# Side-chain swaps in an antibody Fv directed at a ParE toxin

The target was toxin ParE1/3/4 from Rubrimonas, or possibly one domain of it, and the binder was an antibody Fv.

Target sequence: MAVEYTPRARADLADIWGFTADRWGEAQADRYVRDIDATARAVAAGAAQTRDLSEARPGYRRAASGSHFLIVRGGDDGALIVVRVLHRRMDIDRHLDP

Starting heavy and light chains: VH: QVQLQESGPGLVKPSQTLSLTCSFSGFDSDLDDSLIGWIRQPSGKGLEWLAHISLGGVDHYNPSLKSRLTISKDTSKNQVSLKITSVTAADTAVYFCARMTFGEASYGDWGQGTLVTVSS VL: DIQMTQSTSSLSASVGDRVTITCRASQDISFYLSWYQQKPGKAVKLLIYYIGSLQSGVPSRFSGSGSGTDYTLTISSLQQEDFATYFCLQIRPLQDTFGQGTKLEIK

Here is the predicted structure of the unmutated complex.
């Protein structure tokens, strides 16, 4: 099952990587981003738990990886689409764009 | 069990270099997710961050003090050291080391502190 | 760069009171804000990280909230052991910044 990241989700990952690398170093940043991608692939394979995001956002689900949520939905071609990667303390509804 | 302990000279004369050591134990096997910070507190005053170093080797300094500070690590000895050059009475304080882990991004483990007095 | 201001340097209160301590950032900050408790003769203790996440072992009467530039620590019913000095901390990729501290004293 394919995993695809929107441009916004890729920017989220770049920001997460940059902050982590600057403060803890590149090895920790690489590991953390790899763990996020591994979670996305586990969701796509049906091997990771998800929760519906909210009643206001039908079709969107979230999965936890470390301190972040992956916000996901199904794509037209059967791929899992990662729409955003947001910190667990963010107001997801305020930060989610179509 | 995480433990941190500061050691230092107690008394230092003005213009000398103050050297401090933080000895730590009980960290998990993934040292890359931890960093050690140095924070000081003059008597009756607040906390002032001085520097931090990740155990993977990335360091940063308080910009107002950077020219006088050097932080370093020796992971084979489980130690982080701080040097402060050209000390004055303004450097008299209790000096703490503390551990920040990546997951909480906050100083969750602190030493008890060591008093350093700069006096003639 | 960012300054963290705790405009109240000391606060008097009685056991049982609801107490709010504030910390203001000089510009909008993200969720990397934490709160610490310091008592004389004891180690500094982390209370709250990520604005409102309670550290393990911290009583539920402590809570944190805020967004943008304004952040608060609340003690819902003050206990004798809560008389201490409280500091906020904001971190950025390259720097840490503490607030000046707020001393909570017995009225």
């Amino acid at each position: 099952m394919a995993v695809e990241y929107t441009p916004r989700a890729r920017a989220d990952l770049a920001d997460i990587w940059g902050f982590t690398a600057d403060r803890w170093g590149e090895a920790q940043a690489d590991r953390y981003v790899r763990d996020i991608d591994a979670t996305a692939r586990a969701v796509a394979a049906g091997a990771a738990q998800t929760r519906d995001l909210s009643e206001a956002r039908p079709g969107y689900r979230r999965a936890a990886s470390g301190s972040h949520f992956l916000i996901v939905r199904g794509g037209d071609d059967g791929a899992l689409i990662v729409v955003r990667v947001l910190h667990r303390r963010m107001d997801i509804d305020r930060h989610l764009d179509p | 069990q995480v433990q941190l302990q500061e050691s230092g000279p107690g008394l230092v004369k003005p213009s000398q270099t103050l050297s401090l050591t933080c000895s730590f134990s009980g960290f998990d096997s993934d040292l890359d997710d931890s960093l050690i910070g140095w924070i000081r507190q003059p008597s009756g005053k607040g906390l002032e961050w001085l520097a931090h170093i990740s155990l993977g080797g990335v360091d940063h300094y308080n910009p107002s003090l950077k020219s006088r500070l050097t932080i370093s690590k020796d992971t084979s000895k489980n130690q982080v050291s701080l040097k402060i050059t050209s000390v004055t009475a303004a450097d008299t304080a209790v000096y703490f080391c503390a551990r920040m882990t990546f997951g909480e991004a906050s100083y969750g483990d602190w030493g008890q502190g060591t008093l350093v007095t700069v006096s003639s | 760069d960012i300054q963290m201001t705790q405009s109240t340097s000391s606060l008097s209160a009685s056991v049982g009171d609801r107490v709010t301590i504030t910390c203001r950032a000089s510009q909008d900050i993200s969720f990397y804000l934490s709160w610490y408790q310091q008592k004389p003769g004891k180690a500094v203790k982390l209370l709250i990280y990520y604005i409102g996440s309670l550290q393990s072992g911290v009583p539920s009467r402590f809570s944190g909230s805020g967004s943008g530039t304004d952040y608060t620590l609340t003690i819902s019913s003050l206990q004798q052991e809560d008389f201490a000095t409280y500091f906020c901390l904001q971190i950025r990729p390259l720097q840490d910044t503490f607030g000046q501290g707020t001393k909570l004293e017995i009225k």

The site comprised helical residues (Phe19, Thr20, Asp22, Arg23, Trp24, Gln28, Tyr32, Arg94), His87 on a strand, and loop residues (Gly25, Ser67, Arg89, Met90). Binder residues are marked heavy or light and numbered sequentially along each chain, not by an antibody scheme; unmarked residues belong to the target.

All structures and binding effects described here were inferred by computation, and none was measured. Each candidate was made from, and compared with, the best design so far, called the parent.

## Heavy alanine 105 to arginine

Heavy Ala105, in CDR-H3, only grazed Trp24. With arginine there, the candidate scored far below the parent. No reliable pose emerged, although a long cation plausibly fitted badly where a methyl group had been.

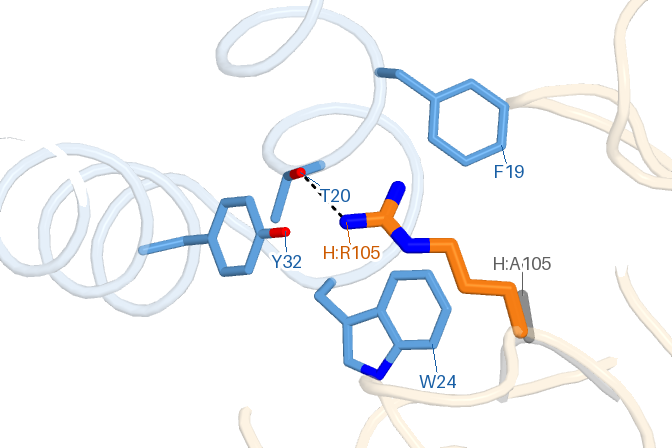
Heavy alanine 105 to arginine near target Phe19, Thr20, Trp24 and Tyr32, with the old side chain gray, the new one orange and the target blue. Only one of the repeated predictions is pictured each time, with dashes for its possible hydrogen bonds; the description keeps to bonds found in a majority of the models.

## Heavy aspartate 30 to tyrosine

In CDR-H1, heavy Asp30 formed a salt bridge with Arg31. The swap to tyrosine reduced predicted binding. The ring found no lasting contact, so the lost charge pair was the likely cost.

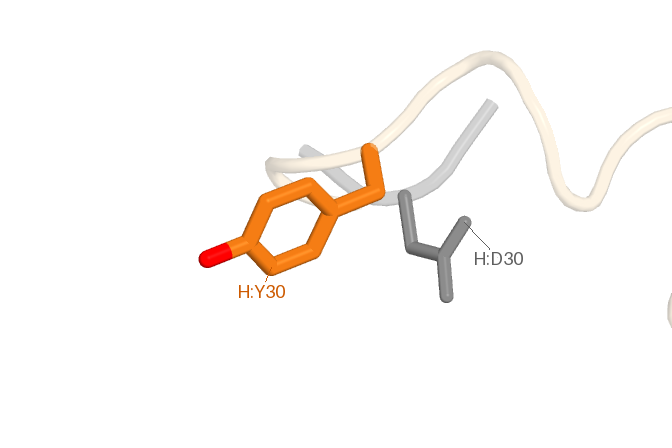
Heavy aspartate 30 to tyrosine, with the old binder overlaid on the new pose and no target residue near enough to draw.

## Light phenylalanine 31 to tyrosine

Light Phe31, in CDR-L1, lay against His87 and Met90. Predicted affinity decreased sharply with tyrosine. The pose shifted, the ring now met Met90 and His95, and light Tyr50 exchanged its packing on Arg89 for Met90. The added hydroxyl may not have fitted the original arrangement.

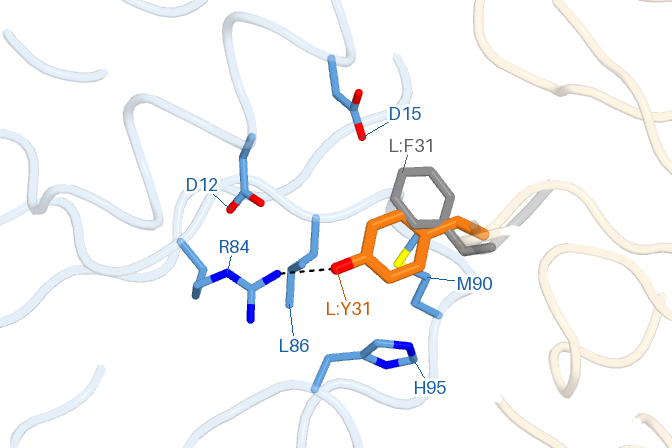
Light phenylalanine 31 to tyrosine near target Leu86, Met90 and His95, with the old binder overlaid on the new pose.

## Heavy serine 54 to arginine, light tyrosine 50 to glycine

Heavy Ser54 (CDR-H2) rested on Trp24, while light Tyr50 (CDR-L2) packed against His87 and Arg89 and made a backbone hydrogen bond with the latter. The calculation strongly disfavored the pair and yielded no dependable pose. Either crowding at Trp24 or loss of the tyrosine ring could have been responsible.

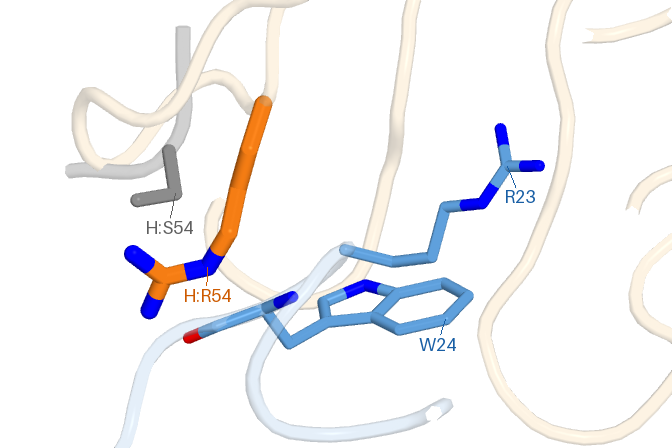
Heavy serine 54 to arginine beside target Arg23 and Trp24.

## Heavy serine 54 to aspartate, heavy glycine 103 to arginine

These swaps replaced the serine against Trp24 and a CDR-H3 glycine whose backbone hydrogen-bonded to Ser67. Predicted binding was greatly reduced. With the pose uncertain, the effects of the two new charges could not be separated.

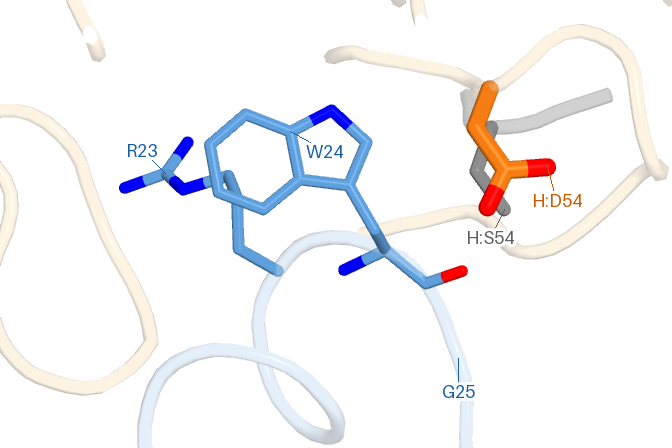
Heavy serine 54 to aspartate beside target Arg23, Trp24 and Gly25.

## Heavy phenylalanine 102 to methionine, light glycine 52 to threonine

Heavy Phe102, in CDR-H3, sat against Thr20, Trp24 and Tyr32; light Gly52, in CDR-L2, skimmed Arg89. This candidate scored above the parent and replaced it. The methionine kept all those partners and added Gln28, whereas the threonine remained marginal. Heavy Asp33 also gained a salt bridge to Arg31, and light Ser53 came to rest on Arg89. A flexible side chain may have fitted better than a rigid ring, but neither swap was tested alone.

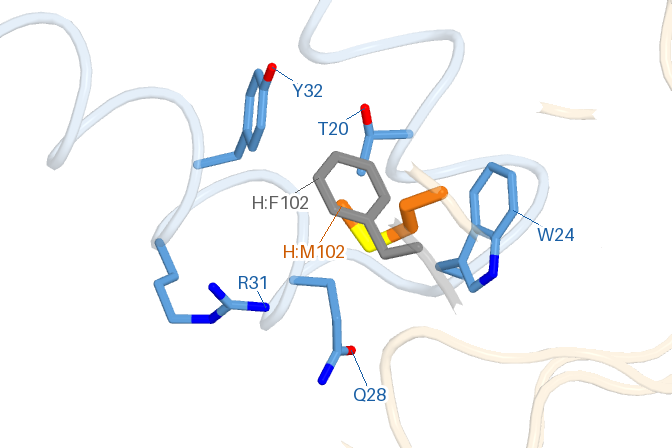
Heavy phenylalanine 102 to methionine among target Thr20, Trp24, Gln28, Arg31 and Tyr32.

## Heavy leucine 55 to tyrosine

Heavy Leu55, in CDR-H2, had no stable contact with the target. Predicted binding was essentially unchanged by tyrosine, and the parent stayed. Although heavy Ser54 gained a hydrogen bond to the Trp24 backbone, the ring itself engaged nothing, which probably explained the indifference.

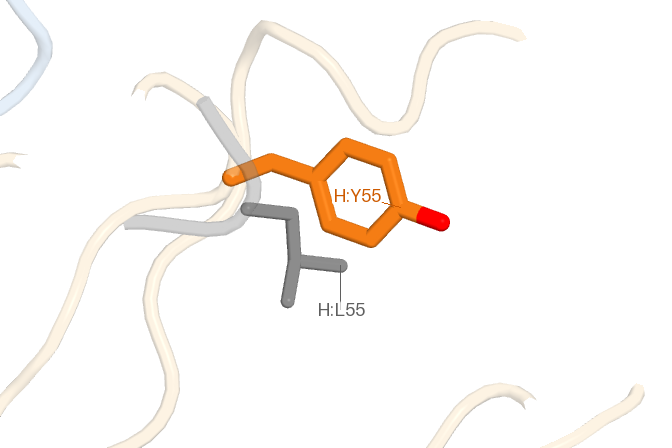
Heavy leucine 55 to tyrosine, with no target residue near enough to draw.

## Heavy serine 54 to arginine, light threonine 52 to isoleucine

Heavy Ser54 still leaned on Trp24, and light Thr52 lay at the fringe of Arg89. Swapping both caused a large decrease in predicted affinity and left no credible pose. Every candidate that put a charge at heavy 54 fared this way, casting suspicion on that position, though each carried a second swap.

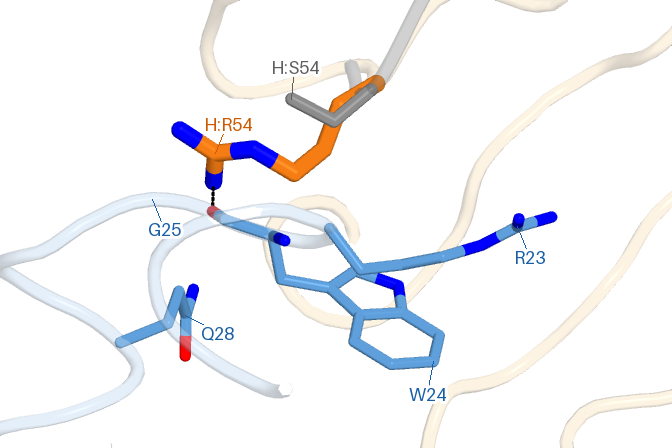
Heavy serine 54 to arginine near target Arg23, Trp24, Gly25 and Gln28.

## Heavy glycine 56 to asparagine

Heavy Gly56, in CDR-H2, made no persistent contact. The asparagine candidate scored about level with the parent and was not kept. The new residue hydrogen-bonded to the Trp24 backbone, and heavy Leu35 reached Arg23. A peripheral hydrogen bond may simply have replaced one to water.

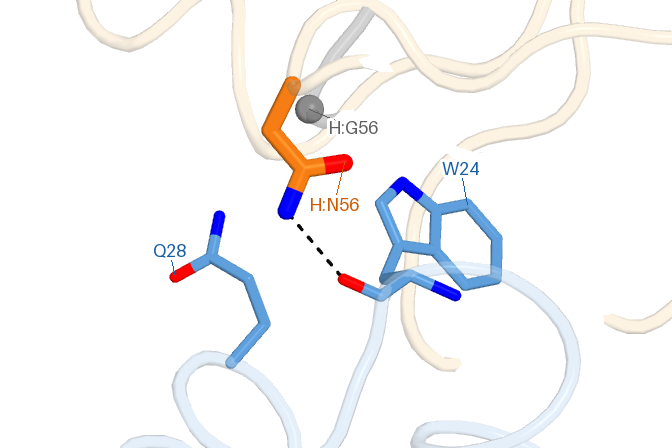
Heavy glycine 56 to asparagine near target Trp24 and Gln28.

## Heavy glycine 103 to glutamate

In this parent, heavy Gly103 only brushed Ser67 and His87. Glutamate improved predicted binding, and the candidate became the parent. The contacts did not explain why: the glutamate was equally marginal, and while heavy Leu35 gained Arg23, heavy Val58 lost it and heavy Met102 lost Thr20 and Tyr32. Long-range attraction to the arginine-rich site was one possibility.

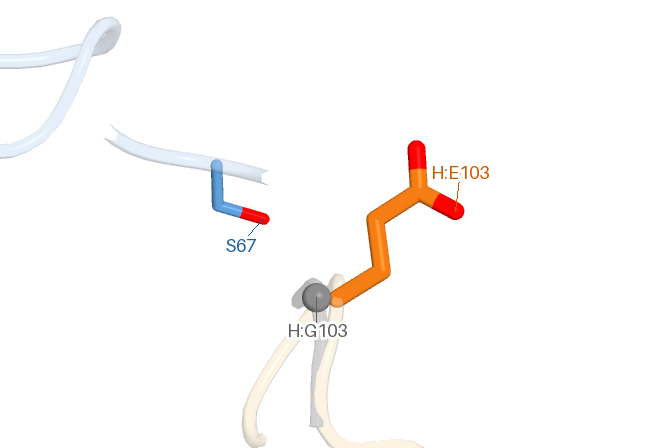
Heavy glycine 103 to glutamate near target Ser67.

## Light phenylalanine 31 to glutamate, light isoleucine 91 to glutamate

Light Phe31 now covered His87, Arg89 and Met90, and light Ile91, in CDR-L3, pressed against Phe19 and Arg23. The double swap was heavily disfavored by the calculation, with no trustworthy pose. Nearby arginines apparently could not compensate for the loss of hydrophobic packing.

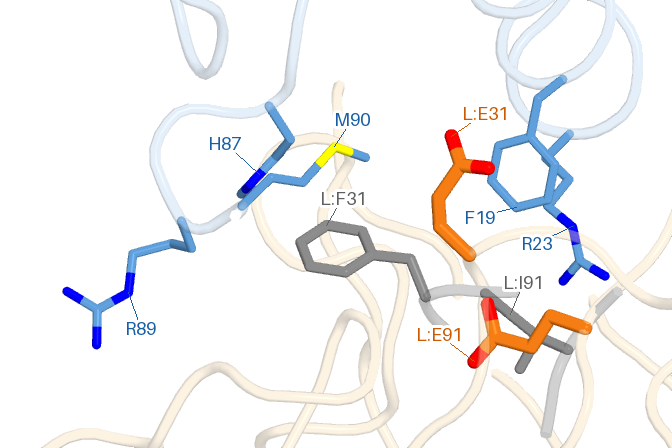
Light phenylalanine 31 and isoleucine 91, each to glutamate, near target Phe19, Arg23, His87, Arg89 and Met90.

## Heavy alanine 105 to arginine, light serine 53 to threonine

Heavy Ala105 lay just within reach of Trp24, and light Ser53 (CDR-L2) both packed against and hydrogen-bonded to Arg89. Predicted affinity decreased steeply. The arginine met Trp24 and hydrogen-bonded to Thr20, while the threonine kept the packing but lost the hydrogen bond. Given its earlier result alone, the arginine was the likelier cause.

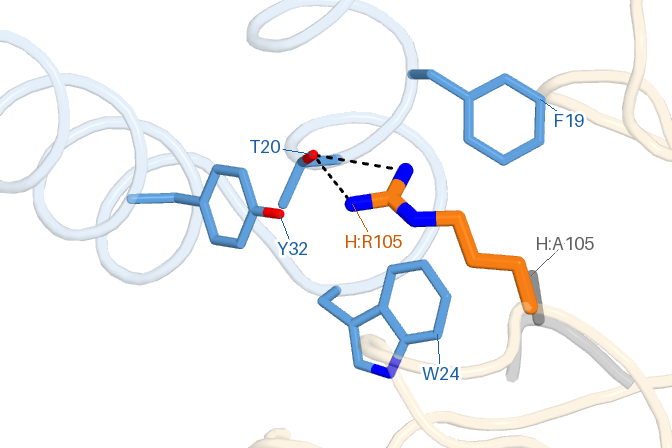
Heavy alanine 105 to arginine among target Phe19, Thr20, Trp24 and Tyr32.

## Heavy leucine 35 to valine, heavy alanine 105 to arginine

Heavy Leu35, in CDR-H1, contacted Arg23 and Trp24, the residue that heavy Ala105 grazed. The candidate scored far below the parent. Valine retained both partners and the arginine reached Phe19 and Thr20, but light Ile91 lost Arg23, suggesting that the added bulk disturbed neighboring packing.

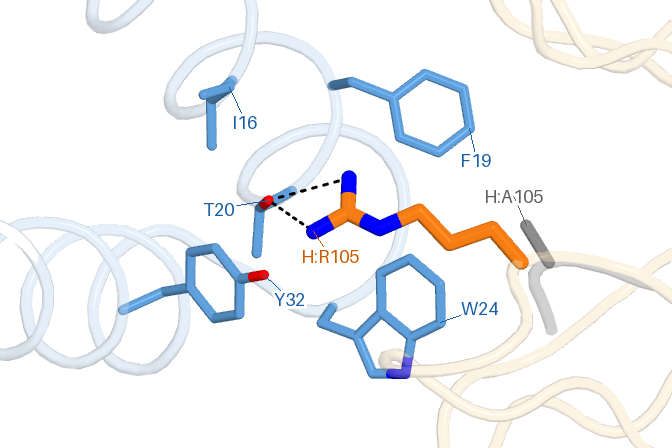
Heavy alanine 105 to arginine near target Ile16, Phe19, Thr20, Trp24 and Tyr32.

## Heavy glycine 56 to asparagine, light phenylalanine 31 to aspartate

Heavy Gly56 had no regular partner, whereas light Phe31 spanned His87, Arg89 and Met90. Together the swaps reduced predicted binding. The asparagine engaged Trp24, and the aspartate formed a salt bridge with Arg94 and a hydrogen bond with His95. However, heavy Met100 lost Trp24 and light Tyr50 lost its packing on Arg89. Since the asparagine had been neutral on the previous parent, removing the ring probably outweighed the new polar bonds.

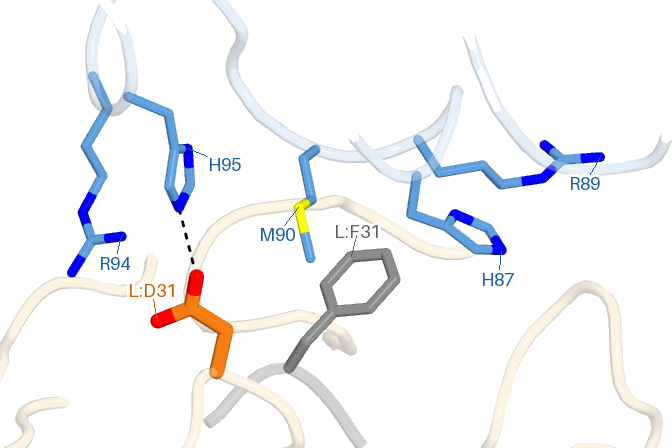
Light phenylalanine 31 to aspartate near target His87, Arg89, Met90, Arg94 and His95.

## Heavy alanine 105 to arginine

The alanine at the edge of Trp24 was next swapped alone on the current parent. The calculation strongly disfavored it. The arginine packed against Phe19 and Trp24 and hydrogen-bonded to Thr20, yet light Phe31 and light Tyr49 lost Arg89, and light Tyr50 lost its hydrogen bond to His87. Accommodating it seemed to loosen the light chain's hold.

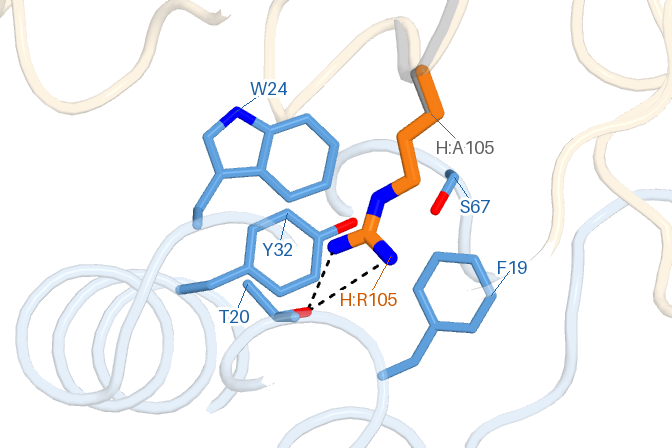
Heavy alanine 105 to arginine near target Phe19, Thr20, Trp24, Tyr32 and Ser67, with the old binder overlaid on the new pose.

## Heavy leucine 35 to valine, light phenylalanine 31 to aspartate

These swaps shortened the leucine against Arg23 and Trp24 and replaced the ring over His87, Arg89 and Met90. Predicted affinity decreased. The valine kept only Trp24 and the aspartate only Met90. Heavy Met100 and light Tyr50 lost the same packing as in the other light Asp31 candidate, hinting that the ring supported the wider interface.

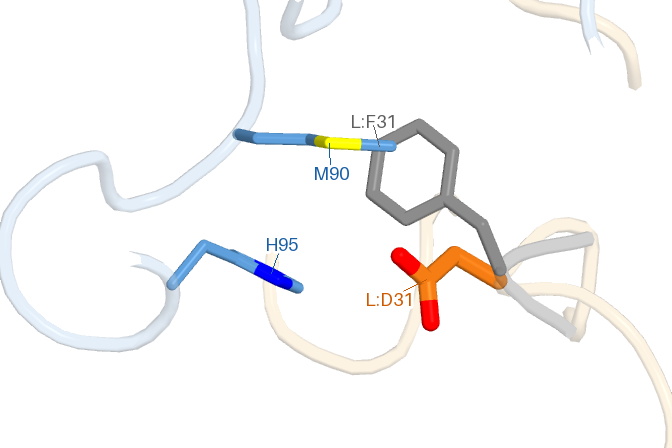
Light phenylalanine 31 to aspartate near target Met90 and His95, with the old binder overlaid on the new pose.

## Heavy methionine 102 to phenylalanine, light proline 93 to arginine

Heavy Met102 lay on Trp24 and Gln28, and light Pro93, in CDR-L3, made slight contact with Arg23. The candidate scored below the parent. The restored ring reached Thr20, Trp24, Tyr32, Ser67 and His68, but the arginine found no stable partner, and heavy His52 lost its hydrogen bond to Arg23. The ring's rigidity, the missing proline or a cation near Arg23 could each have contributed.

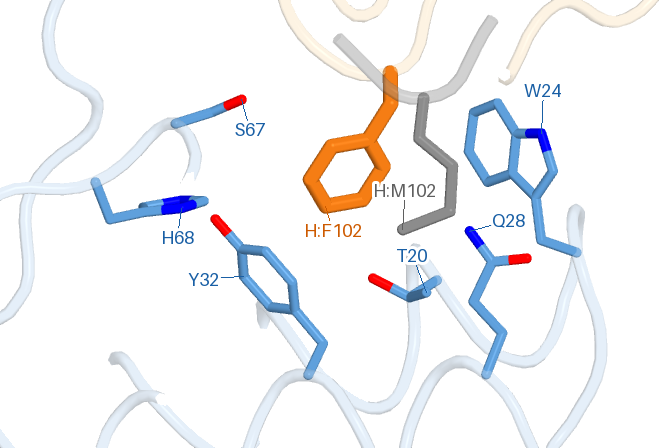
Heavy methionine 102 to phenylalanine among target Thr20, Trp24, Gln28, Tyr32, Ser67 and His68.

## The resulting design and the preferences of the site

The best design carried heavy phenylalanine 102 to methionine, heavy glycine 103 to glutamate and light glycine 52 to threonine. It scored above the starting design, and its interface was predicted with moderate confidence.

Final heavy and light chains: VH: QVQLQESGPGLVKPSQTLSLTCSFSGFDSDLDDSLIGWIRQPSGKGLEWLAHISLGGVDHYNPSLKSRLTISKDTSKNQVSLKITSVTAADTAVYFCARMTMEEASYGDWGQGTLVTVSS VL: DIQMTQSTSSLSASVGDRVTITCRASQDISFYLSWYQQKPGKAVKLLIYYITSLQSGVPSRFSGSGSGTDYTLTISSLQQEDFATYFCLQIRPLQDTFGQGTKLEIK

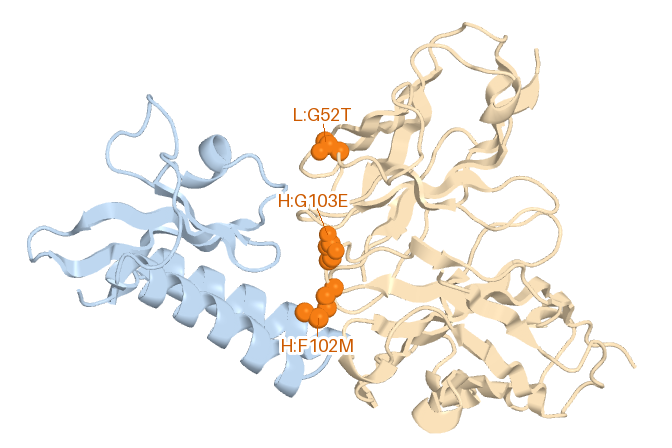
The final complex, with the target pale blue, the binder pale orange and side chains differing from the start as orange spheres.

The predictions favored a binder that held two patches. On the helical patch, Trp24 was surrounded by nonpolar heavy Leu35, Val58, Met100 and Met102, together with the small heavy Ser54. Light Tyr32 and Ile91 covered Phe19, while Arg23 took a salt bridge from light Asp96 and a hydrogen bond from heavy His52. On the second patch, the rings of light Phe31 and Tyr50 lay over His87 and Arg89, with light Phe31 also reaching Met90 and light Tyr49 and Ser53 hydrogen-bonding to Arg89.

The calculation preferred phenylalanine at light 31, aspartate at heavy 30, glutamate at heavy 103 and, less certainly, methionine at heavy 102 and a small neutral residue at heavy 54. Swaps at heavy 55 and 56 made little difference. Every candidate that introduced arginine was disfavored, most clearly at heavy 105, as was every one that traded hydrophobic packing for an acid. For this target, the predictions favored preserving the packing on both patches over adding contacts at its expense.